The target is a STAS domain-containing protein from a Planctomycetales bacterium: MKRRNVLDIDLLDDAIFVTPKQNIGSLMDLELRDACAELNKVVDDNQVRYAIVDLAHLNYFGSSVLDWMISLWKHVKLQNGGLALCNVSPVGMEILQTSNLDSRWTIAGTRAEALAKLRENEPADSE

The starting nanobody, numbered sequentially rather than by an antibody scheme: QVQLVESGGGLVQAGGSLRLSCAASRRTIGISSMAWFRQAPGKEREFVAKIEWSGTTTTYGDSVKGRFTISRDNAEYLVYLQMDSLKPEDTAVYYCAARLNVEILGVHIRITYWGQGTQVTVSS

Structure prediction before any mutation:
Amino acid sequence: MKRRNVLDIDLLDDAIFVTPKQNIGSLMDLELRDACAELNKVVDDNQVRYAIVDLAHLNYFGSSVLDWMISLWKHVKLQNGGLALCNVSPVGMEILQTSNLDSRWTIAGTRAEALAKLRENEPADSE
Amino acid sequence: QVQLVESGGGLVQAGGSLRLSCAASRRTIGISSMAWFRQAPGKEREFVAKIEWSGTTTTYGDSVKGRFTISRDNAEYLVYLQMDSLKPEDTAVYYCAARLNVEILGVHIRITYWGQGTQVTVSS
């Protein structure tokens, strides 16, 4: 049985950069839930305020991945932080717009731009 | 909670040597490797060297191979980067990284912790 890496997480200071790999969409709901729980534990243990989700490897994502991102967003909001996305495809943007999350989350072209926007402003709903 | 602290940076003349150190502030179960990266102004972060924790395997970036040596202290979660024959193009902020692999029911998550960096400046 081969173990497949589904998620890369980079921690620096109070920020994490989370990169779902292309194969995350093939996980069963239980597997994704367990991965989400581990990510939330990392957020809590390191008092992470800012989460940047890098979607470079996902042209499309389903409702389970969206729910996972919402869970992460709720966790960082407890630390008075926020969630941002980068490298969002045109299809990914449509998914966010349909869910009304494009107005609630910061969306930027790069990881660095995303973090800078979160640090300069309140969470994405600062208006 | 894992925190990495780099030290040993500074100003050195071309041809000189420096030794960087990276200490984990807390022992972490499951570290699989530790590495050094560097970033010069206006450039992307570049891999420098890696040491696997379960063995002695080391890997180097092409630009530093033969001049830099990564090593570890097996008692204290310390990693060193010995930098010899330094050149002005080695000027950069040097970052330590520690990698953990987490397995949950066959799902593999890769976690990397980053330090804040230490400046190395090589004057000609």
């Amino acid at each position: 049985m081969k173990r497949r890496n589904v998620l890369d997480i980079d921690l620096l200071d109070d920020a994490i950069f989370v990169t779902p790999k292309q194969n995350i969409g093939s996980l069963m709901d239980l597997e994704l839930r367990d991965a989400c729980a581990e990510l939330n534990k990392v957020v809590d243990d390191n008092q992470v305020r800012y989460a940047i989700v890098d979607l470079a490897h996902l042209n499309y994502f389903g409702s389970s991945v969206l729910d996972w991102m919402i869970s992460l967003w709720k966790h960082v909001k407890l630390q008075n932080g926020g969630l941002a996305l980068c490298n969002v495809s045109p299809v990914g943007m449509e998914i966010l717009q349909t869910s009304n999350l494009d107005s609630r989350w910061t969306i930027a072209g790069t990881r660095a731009e995303a973090l800078a926007k979160l640090r300069e402003n309140e969470p994405a709903d600062s208006e | 909670q894992v925190q990495l602290v780099e030290s040993g940076g500074g100003l050195v003349q071309a041809g000189g040597s420096l030794r960087l150190s990276c200490a984990a502030s807390r022992r972490t179960i499951g570290i699989s490797s530790m590495a050094w990266f560097r970033q010069a102004p206006g450039k992307e972060r570049e891999f420098v060297a890696k040491i696997e924790w379960s063995g002695t395997t080391t890997t180097y970036g092409d630009s530093v191979k033969g001049r830099f040596t990564i090593s570890r202290d097996n008692a204290e979660y310390l990693v060193y980067l010995q930098m010899d024959s330094l050149k002005p193009e080695d000027t950069a902020v040097y970052y330590c990284a520690a990698r953990l692999n987490v397995e949950i029911l066959g799902v593999h998550i890769r976690i990397t912790y980053w330090g804040q960096g230490t400046q190395v400046t090589v004057s000609s």

All structures and effects on binding below are a model's predictions, not measured results.

What happens when I104V, V107I and I111T are made together in the nanobody's CDR3 loop? Ile104 lies against the target's Asp34 and Glu38, Val107 against its Glu31, and Ile111 against its Ile9.

Result: The candidate ranks worse, so the starting design remains the baseline. The pose shifts: Val104 keeps only Glu38, Ile107 moves to the target's Leu7, Ala35 and Glu38, and Thr111 leaves Ile9 to hydrogen-bond with the target's Leu11 backbone. Lost hydrophobic packing may contribute, but no edit is isolated.

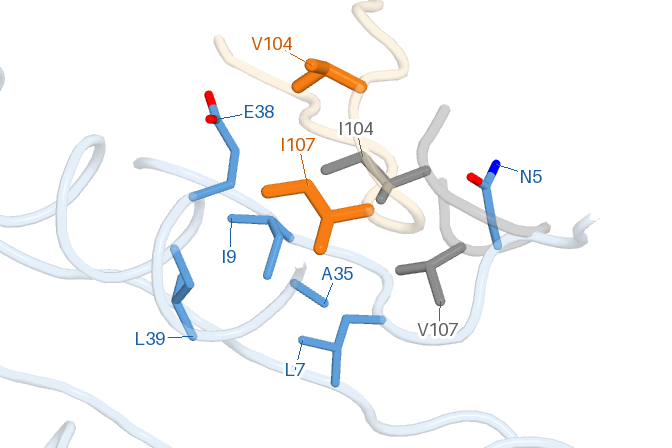
V107I and I104V near the target's Leu7, Ala35 and Glu38, with the old binder laid onto the new pose (old side chains gray, new ones orange, target residues blue). Here and below, any dashes link polar atoms that lie close in one sampled model; some don't hold up in repeat predictions, and the text doesn't count them.

What does L105V do? This CDR3 leucine only grazes the target's Glu31 and Asp34.

Result: The edit is predicted to improve binding, and Val105 joins the baseline. Valine still brushes Glu31, while the binder's Val107 loses that residue and its Arg110 loses the target's Asn5 and Asp8. These contacts do not explain the gain.

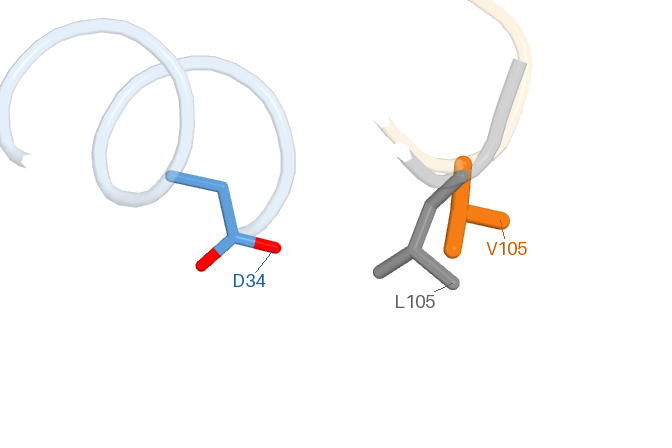
L105V beside the target's Asp34.

How do E103D, G106E and T112I fare together? In CDR3, Glu103 forms a salt bridge with the target's Arg3, Gly106 skims its Arg3 and Arg4, and Thr112 pairs through backbone hydrogen bonds with its Ile9 and Leu11.

Result: This candidate ranks far worse and is dropped. Asp103 keeps the salt bridge and Ile112 keeps the pairing. Glu106 gains a backbone bond to Arg4 but brings a negative charge close to the target's Glu31. Repulsion is a plausible cause, though the other edits may share the blame.

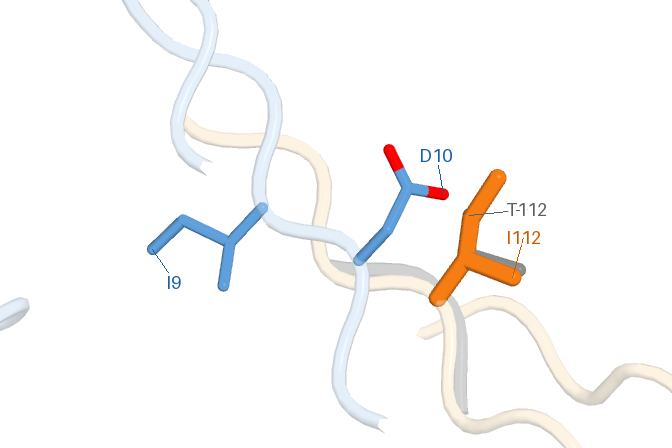
T112I next to the target's Ile9 and Asp10.

What about I109L? The binder's Ile109 sits between a target strand and helix, touching Leu7 and Ile9 on the first and Ala35 and Glu38 on the second.

Result: The swap is expected to hurt, and isoleucine stays. Leu109 loses Ala35 while keeping the other contacts. Leucine is equally hydrophobic but branches farther from the backbone, which may fit the groove less well in this baseline.

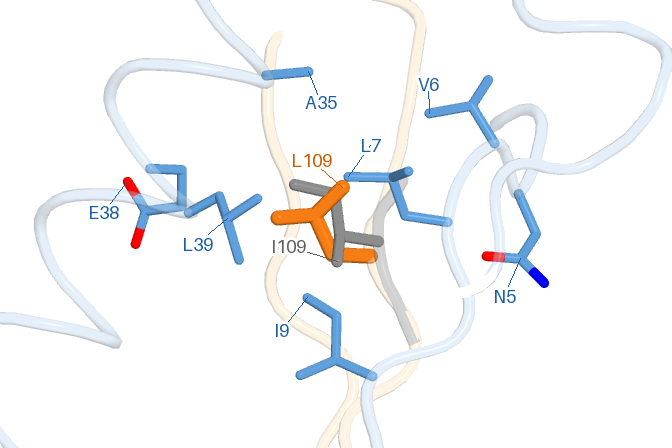
I109L among the target's Leu7, Ile9, Ala35 and Glu38.

What follows from E103Y, T112V and Y113N? Glu103 supplies the salt bridge to the target's Arg3, Thr112 pairs with its strand at Ile9 and Leu11, and Tyr113 rests on its Leu11.

Result: The candidate underperforms badly in silico, and the baseline stands. The model cannot place this binder with confidence, so no new contacts can be described. Giving up a charge pair and a hydrophobic contact at once could be responsible.

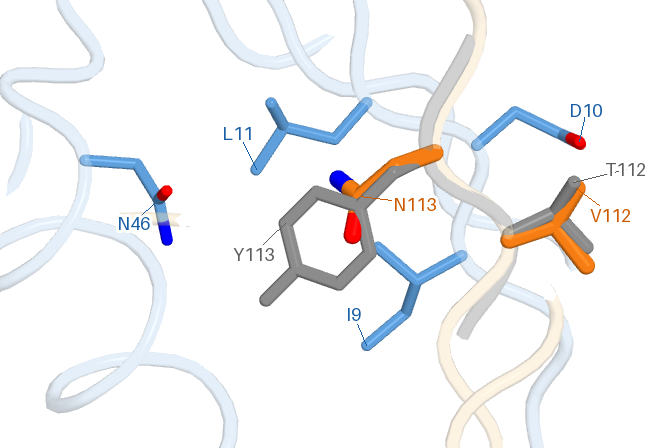
T112V and Y113N near the target's Ile9, Asp10 and Leu11, with the variant laid onto the earlier design's pose.

How does CDR3 respond to G106P, V107F and H108Y? Gly106 hardly meets the target's Arg3 and Arg4, and Val107 touches its Arg4 and Val6. His108 lies on the target's Asn5 and hydrogen-bonds to the backbone of Arg3, Arg4 and Val6.

Result: The candidate outperforms the baseline in silico, and all three edits are carried forward. Pro106 makes a backbone bond to Arg4, and Phe107 extends its reach to the target's Ser26, Leu27 and Glu31. Tyr108 lies along Arg3, Arg4 and Asn5, keeping the backbone bonds to Arg4 and Val6 and adding one to Asn5. The larger rings probably cover more surface while proline stiffens the loop, but their shares cannot be separated.

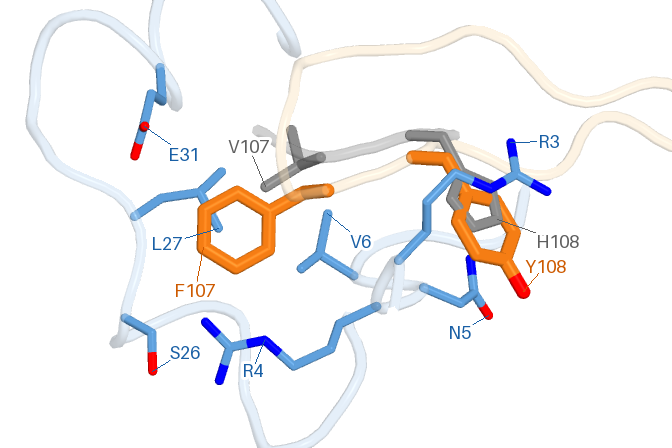
H108Y and V107F against the target's Arg3 to Val6, Ser26, Leu27 and Glu31.

What is the effect of N101D, I104L and I109L? The binder's Asn101 has no lasting target contact. Ile104 now touches the target's Glu31, Asp34 and Ala35, and Ile109 its Leu7, Ile9 and Ala35.

Result: The ranking is about the same, so none is kept. Asp101 grazes the target's Arg3, Leu104 retains only Ala35, and Leu109 adds Glu38. The binder's Pro106 and Phe107 lose some contacts, and small gains and losses may cancel.

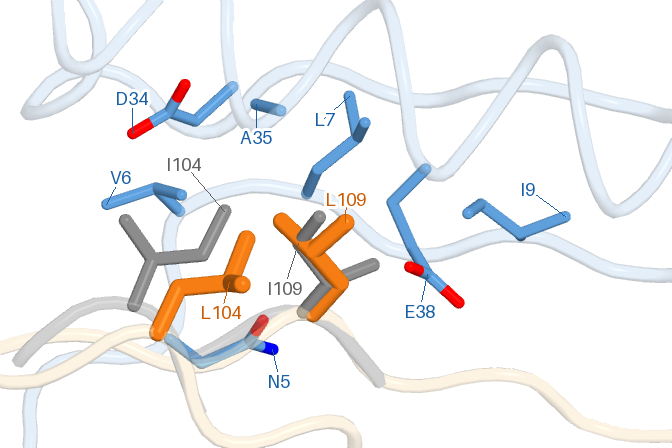
I109L and I104L near the target's Leu7, Ile9, Asp34, Ala35 and Glu38.

What does I104N do alone? The isoleucine it replaces lies on the target's helix at Glu31, Asp34 and Ala35.

Result: Asparagine is predicted to impair binding and is not adopted. It finds no stable partner, the binder's Phe107 loses the target's Ser26 and Glu31, and Pro106 loses its bond to Arg4. Although this helix is acidic, a hydrophobic side chain seems to suit it, perhaps by covering Ala35 and the carbon stems of the acids.

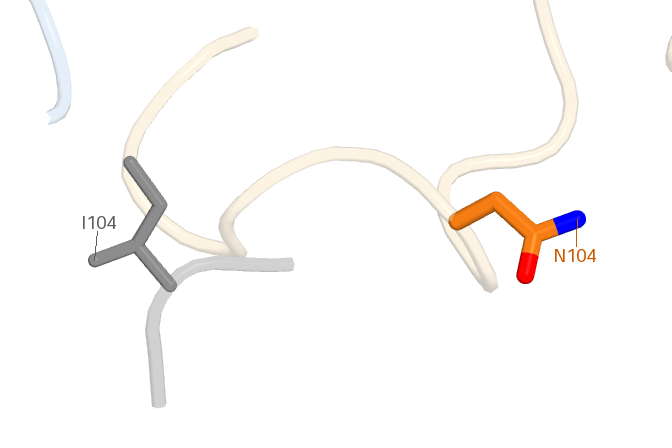
I104N with the old binder laid onto the new pose and no target residue close enough to draw.

How does I109L alone fare in the present baseline? Here Ile109 contacts the target's Leu7, Ile9 and Ala35.

Result: Predicted binding is essentially unchanged, and Ile109 stays. This time leucine keeps all those contacts, including Ala35, which may be why the earlier penalty disappears. An edit's effect can depend on the surrounding loop.

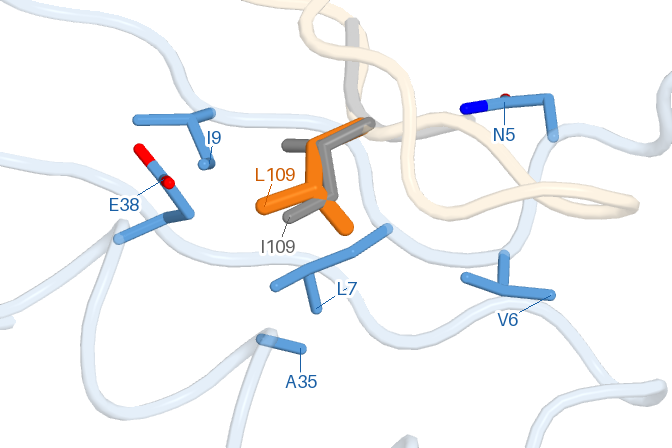
I109L between the target's Leu7, Ile9 and Ala35.

What comes of E103L, P106G and R110S? Glu103 pairs with the charge of the target's Arg3, Pro106 bonds to its Arg4 backbone, and Arg110 makes backbone bonds with its Leu7 and Ile9.

Result: The combination ranks worse and is set aside. Leu103 touches Arg3 without a salt bridge, Gly106 loses the Arg4 bond, and the binder's Ile104 leaves the target's Glu31 and Ala35. Ser110 preserves the strand pairing, so the lost charge and a looser loop are likelier causes.

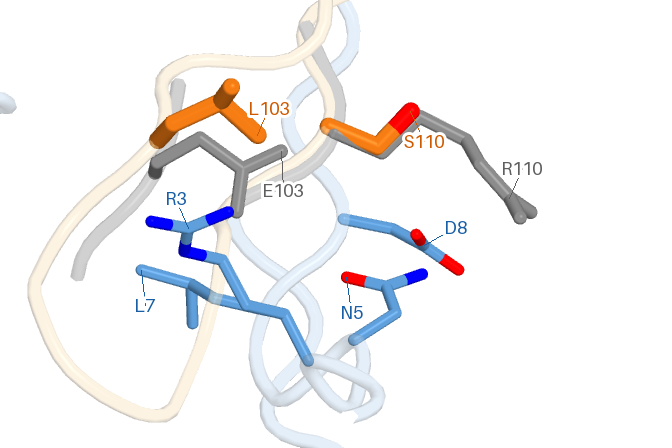
R110S and E103L near the target's Arg3, Asn5, Leu7 and Asp8.

And E103L with I109L and I111V? Glu103 holds the salt bridge to the target's Arg3, Ile109 sits on its Leu7, Ile9 and Ala35, and Ile111 touches its Ile9.

Result: These edits are expected to hurt, leaving the baseline as it is. Leu109 and Val111 keep their partners, but Leu103 offers Arg3 only packing, and the binder's residues 106 to 108 each lose a contact. Since I109L alone is neutral here, suspicion falls on the missing salt bridge or the smaller Val111.

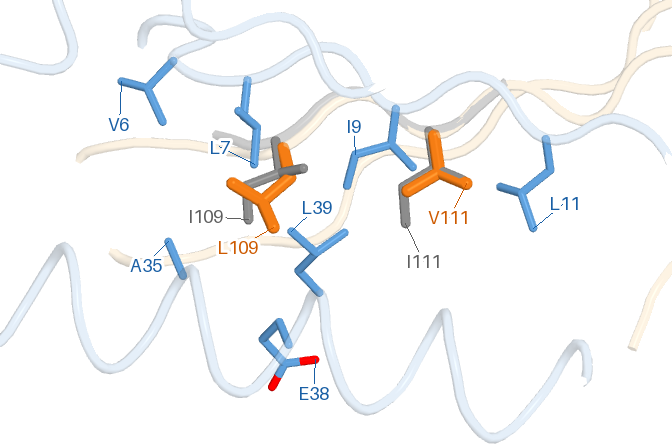
I109L and I111V near the target's Leu7, Ile9, Leu11 and Ala35.

What does Y108K change? The binder's Tyr108 lies along the target's Arg3, Arg4 and Asn5, with backbone bonds to Arg4, Asn5 and Val6.

Result: Lysine underperforms in silico, so tyrosine is retained. Lys108 still touches Asn5 and bonds to the Arg4 and Val6 backbone, but no longer lies against the arginines. A flat ring probably suits them better than a flexible chain sharing their positive charge.

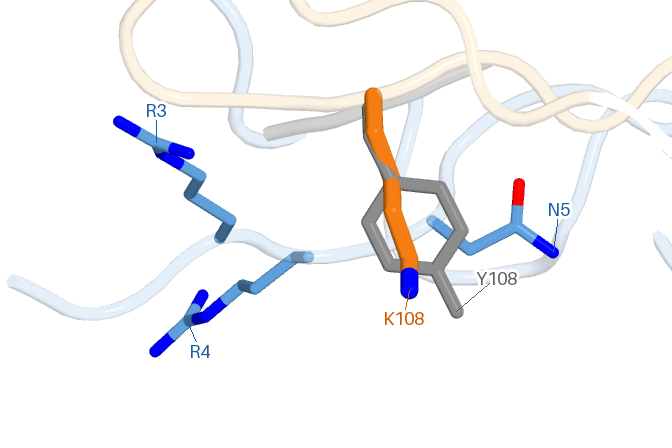
Y108K beside the target's Arg3, Arg4 and Asn5.

Does I29F matter? Ile29 is in the binder's CDR1 and makes no consistent contact with the target.

Result: The candidate ranks level with the baseline and is not kept. Phe29 does not engage the target either, which likely explains the lack of effect.

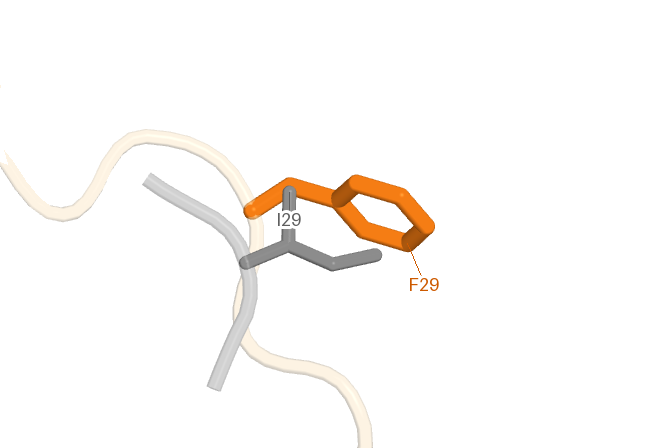
I29F, with no target residue near enough to draw.

What happens with V105P? The binder's Val105 only brushes the target's Glu31.

Result: No real change in binding is predicted, and valine stays. Pro105 brushes Glu31 just as lightly, suggesting that this position contributes little direct contact.

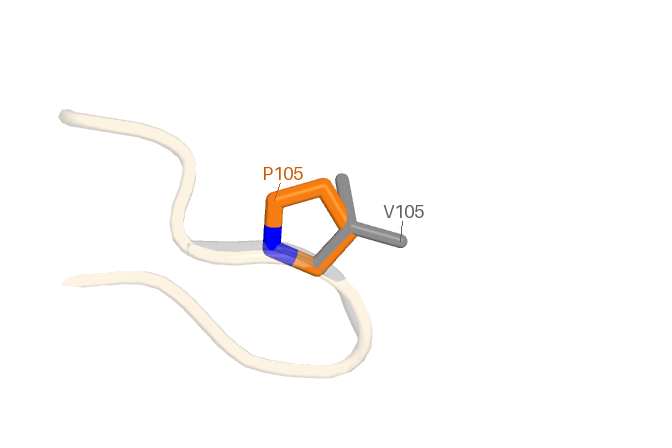
V105P, with no target residue within drawing range.

How do I104L, F107L and Y108A perform? Ile104 touches the target's Glu31, Asp34 and Ala35, Phe107 spans its Arg4, Val6, Ser26, Leu27 and Glu31, and Tyr108 covers its Arg3 to Asn5.

Result: Together they are predicted to impair binding and are discarded. Leu104 moves to the target's Glu38, Leu107 loses Arg4 and Ser26, and Ala108 retains only the backbone bonds to Arg4 and Val6. The loss of aromatic coverage is a reasonable explanation, consistent with Y108K.

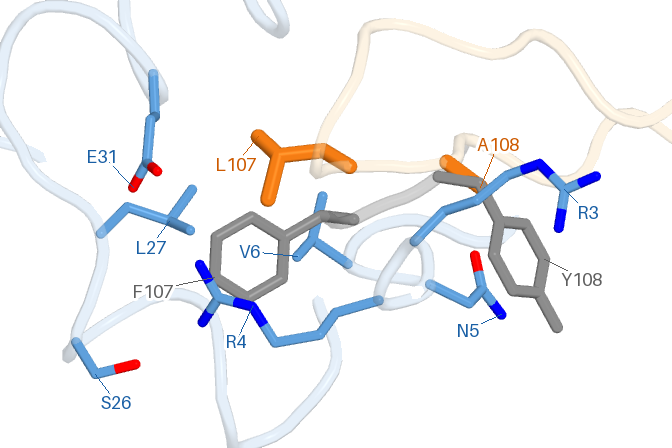
F107L and Y108A near the target's Arg3 to Val6, Ser26, Leu27 and Glu31.

What do P106E, F107W and R110Y bring? Pro106 bonds to the target's Arg4 backbone, Phe107 reaches from its Arg4 and Val6 to Ser26, Leu27 and Glu31, and Arg110 pairs with its Leu7 and Ile9.

Result: The candidate ranks far worse, and the baseline holds. Trp107 trades Ser26 for the target's Asp34 and Ala35, while the binder's Ile104 loses Ala35. Tyr110 keeps the pairing and adds the target's Asn5 and Asp8. Glu106 loses the Arg4 bond and again sits near Glu31. Both candidates with Glu106 fall sharply, which suggests repulsion, although neither isolates it.

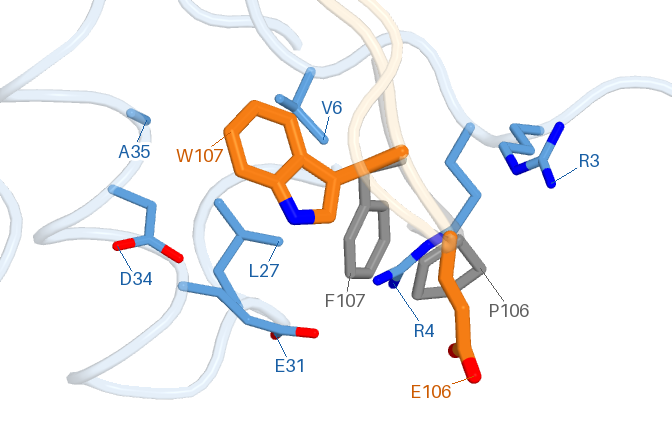
F107W and P106E near the target's Arg4, Val6, Leu27, Glu31, Asp34 and Ala35.

What does Y113L do? Tyr113, at the end of CDR3, rests on the target's Leu11.

Result: The two designs rank about equally, so tyrosine remains. Leu113 also touches Leu11, suggesting that hydrophobic contact here does not require a ring.

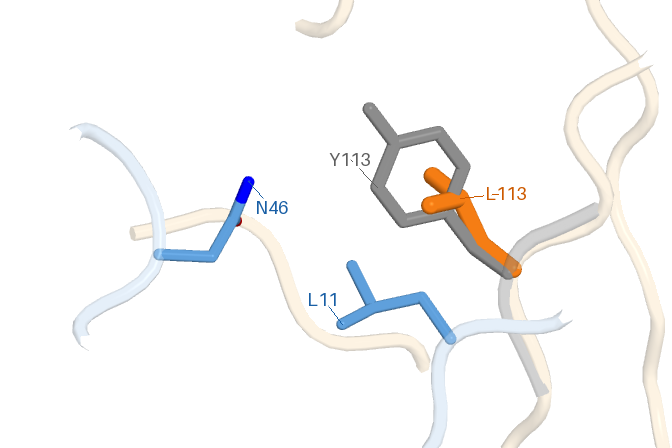
Y113L near the target's Leu11 and Asn46.

The best design carries L105V, G106P, V107F and H108Y, and ranks far better than the start, with a moderately confident predicted interface. Its sequence is: QVQLVESGGGLVQAGGSLRLSCAASRRTIGISSMAWFRQAPGKEREFVAKIEWSGTTTTYGDSVKGRFTISRDNAEYLVYLQMDSLKPEDTAVYYCAARLNVEIVPFYIRITYWGQGTQVTVSS

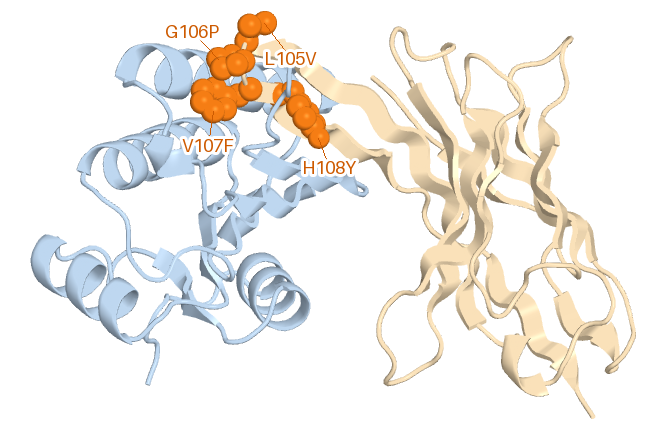
The whole final complex, with the target pale blue, the binder pale orange and side chains that differ from the start as orange spheres.

For this target, the predictions favor a CDR3 that runs alongside residues Arg4 to Leu11, held by backbone hydrogen bonds from binder positions 106, 108, 110 and 112 and framework Trp114. Hydrophobic side chains appear to support that pairing: Ile109 between the target's Leu7, Ile9 and Ala35, Ile111 on Ile9, and tyrosine or leucine at 113 on Leu11. Leucine at 109 is tolerated in the final loop but offers no gain.

Toward the loop's tip, they favor hydrophobic Ile104 on the target's helix, valine or proline at 105, and Pro106 followed by two aromatics: Phe107 reaching the target's Leu27 and Glu31, and Tyr108 along its Arg3 to Asn5. An acid at 103 facing the target's Arg3 looks worth keeping, though it is never changed alone.

They disfavor asparagine at 104 and lysine at 108 and, on evidence from combined edits only, glutamate at 106 near the target's Glu31 and smaller replacements for the aromatic pair.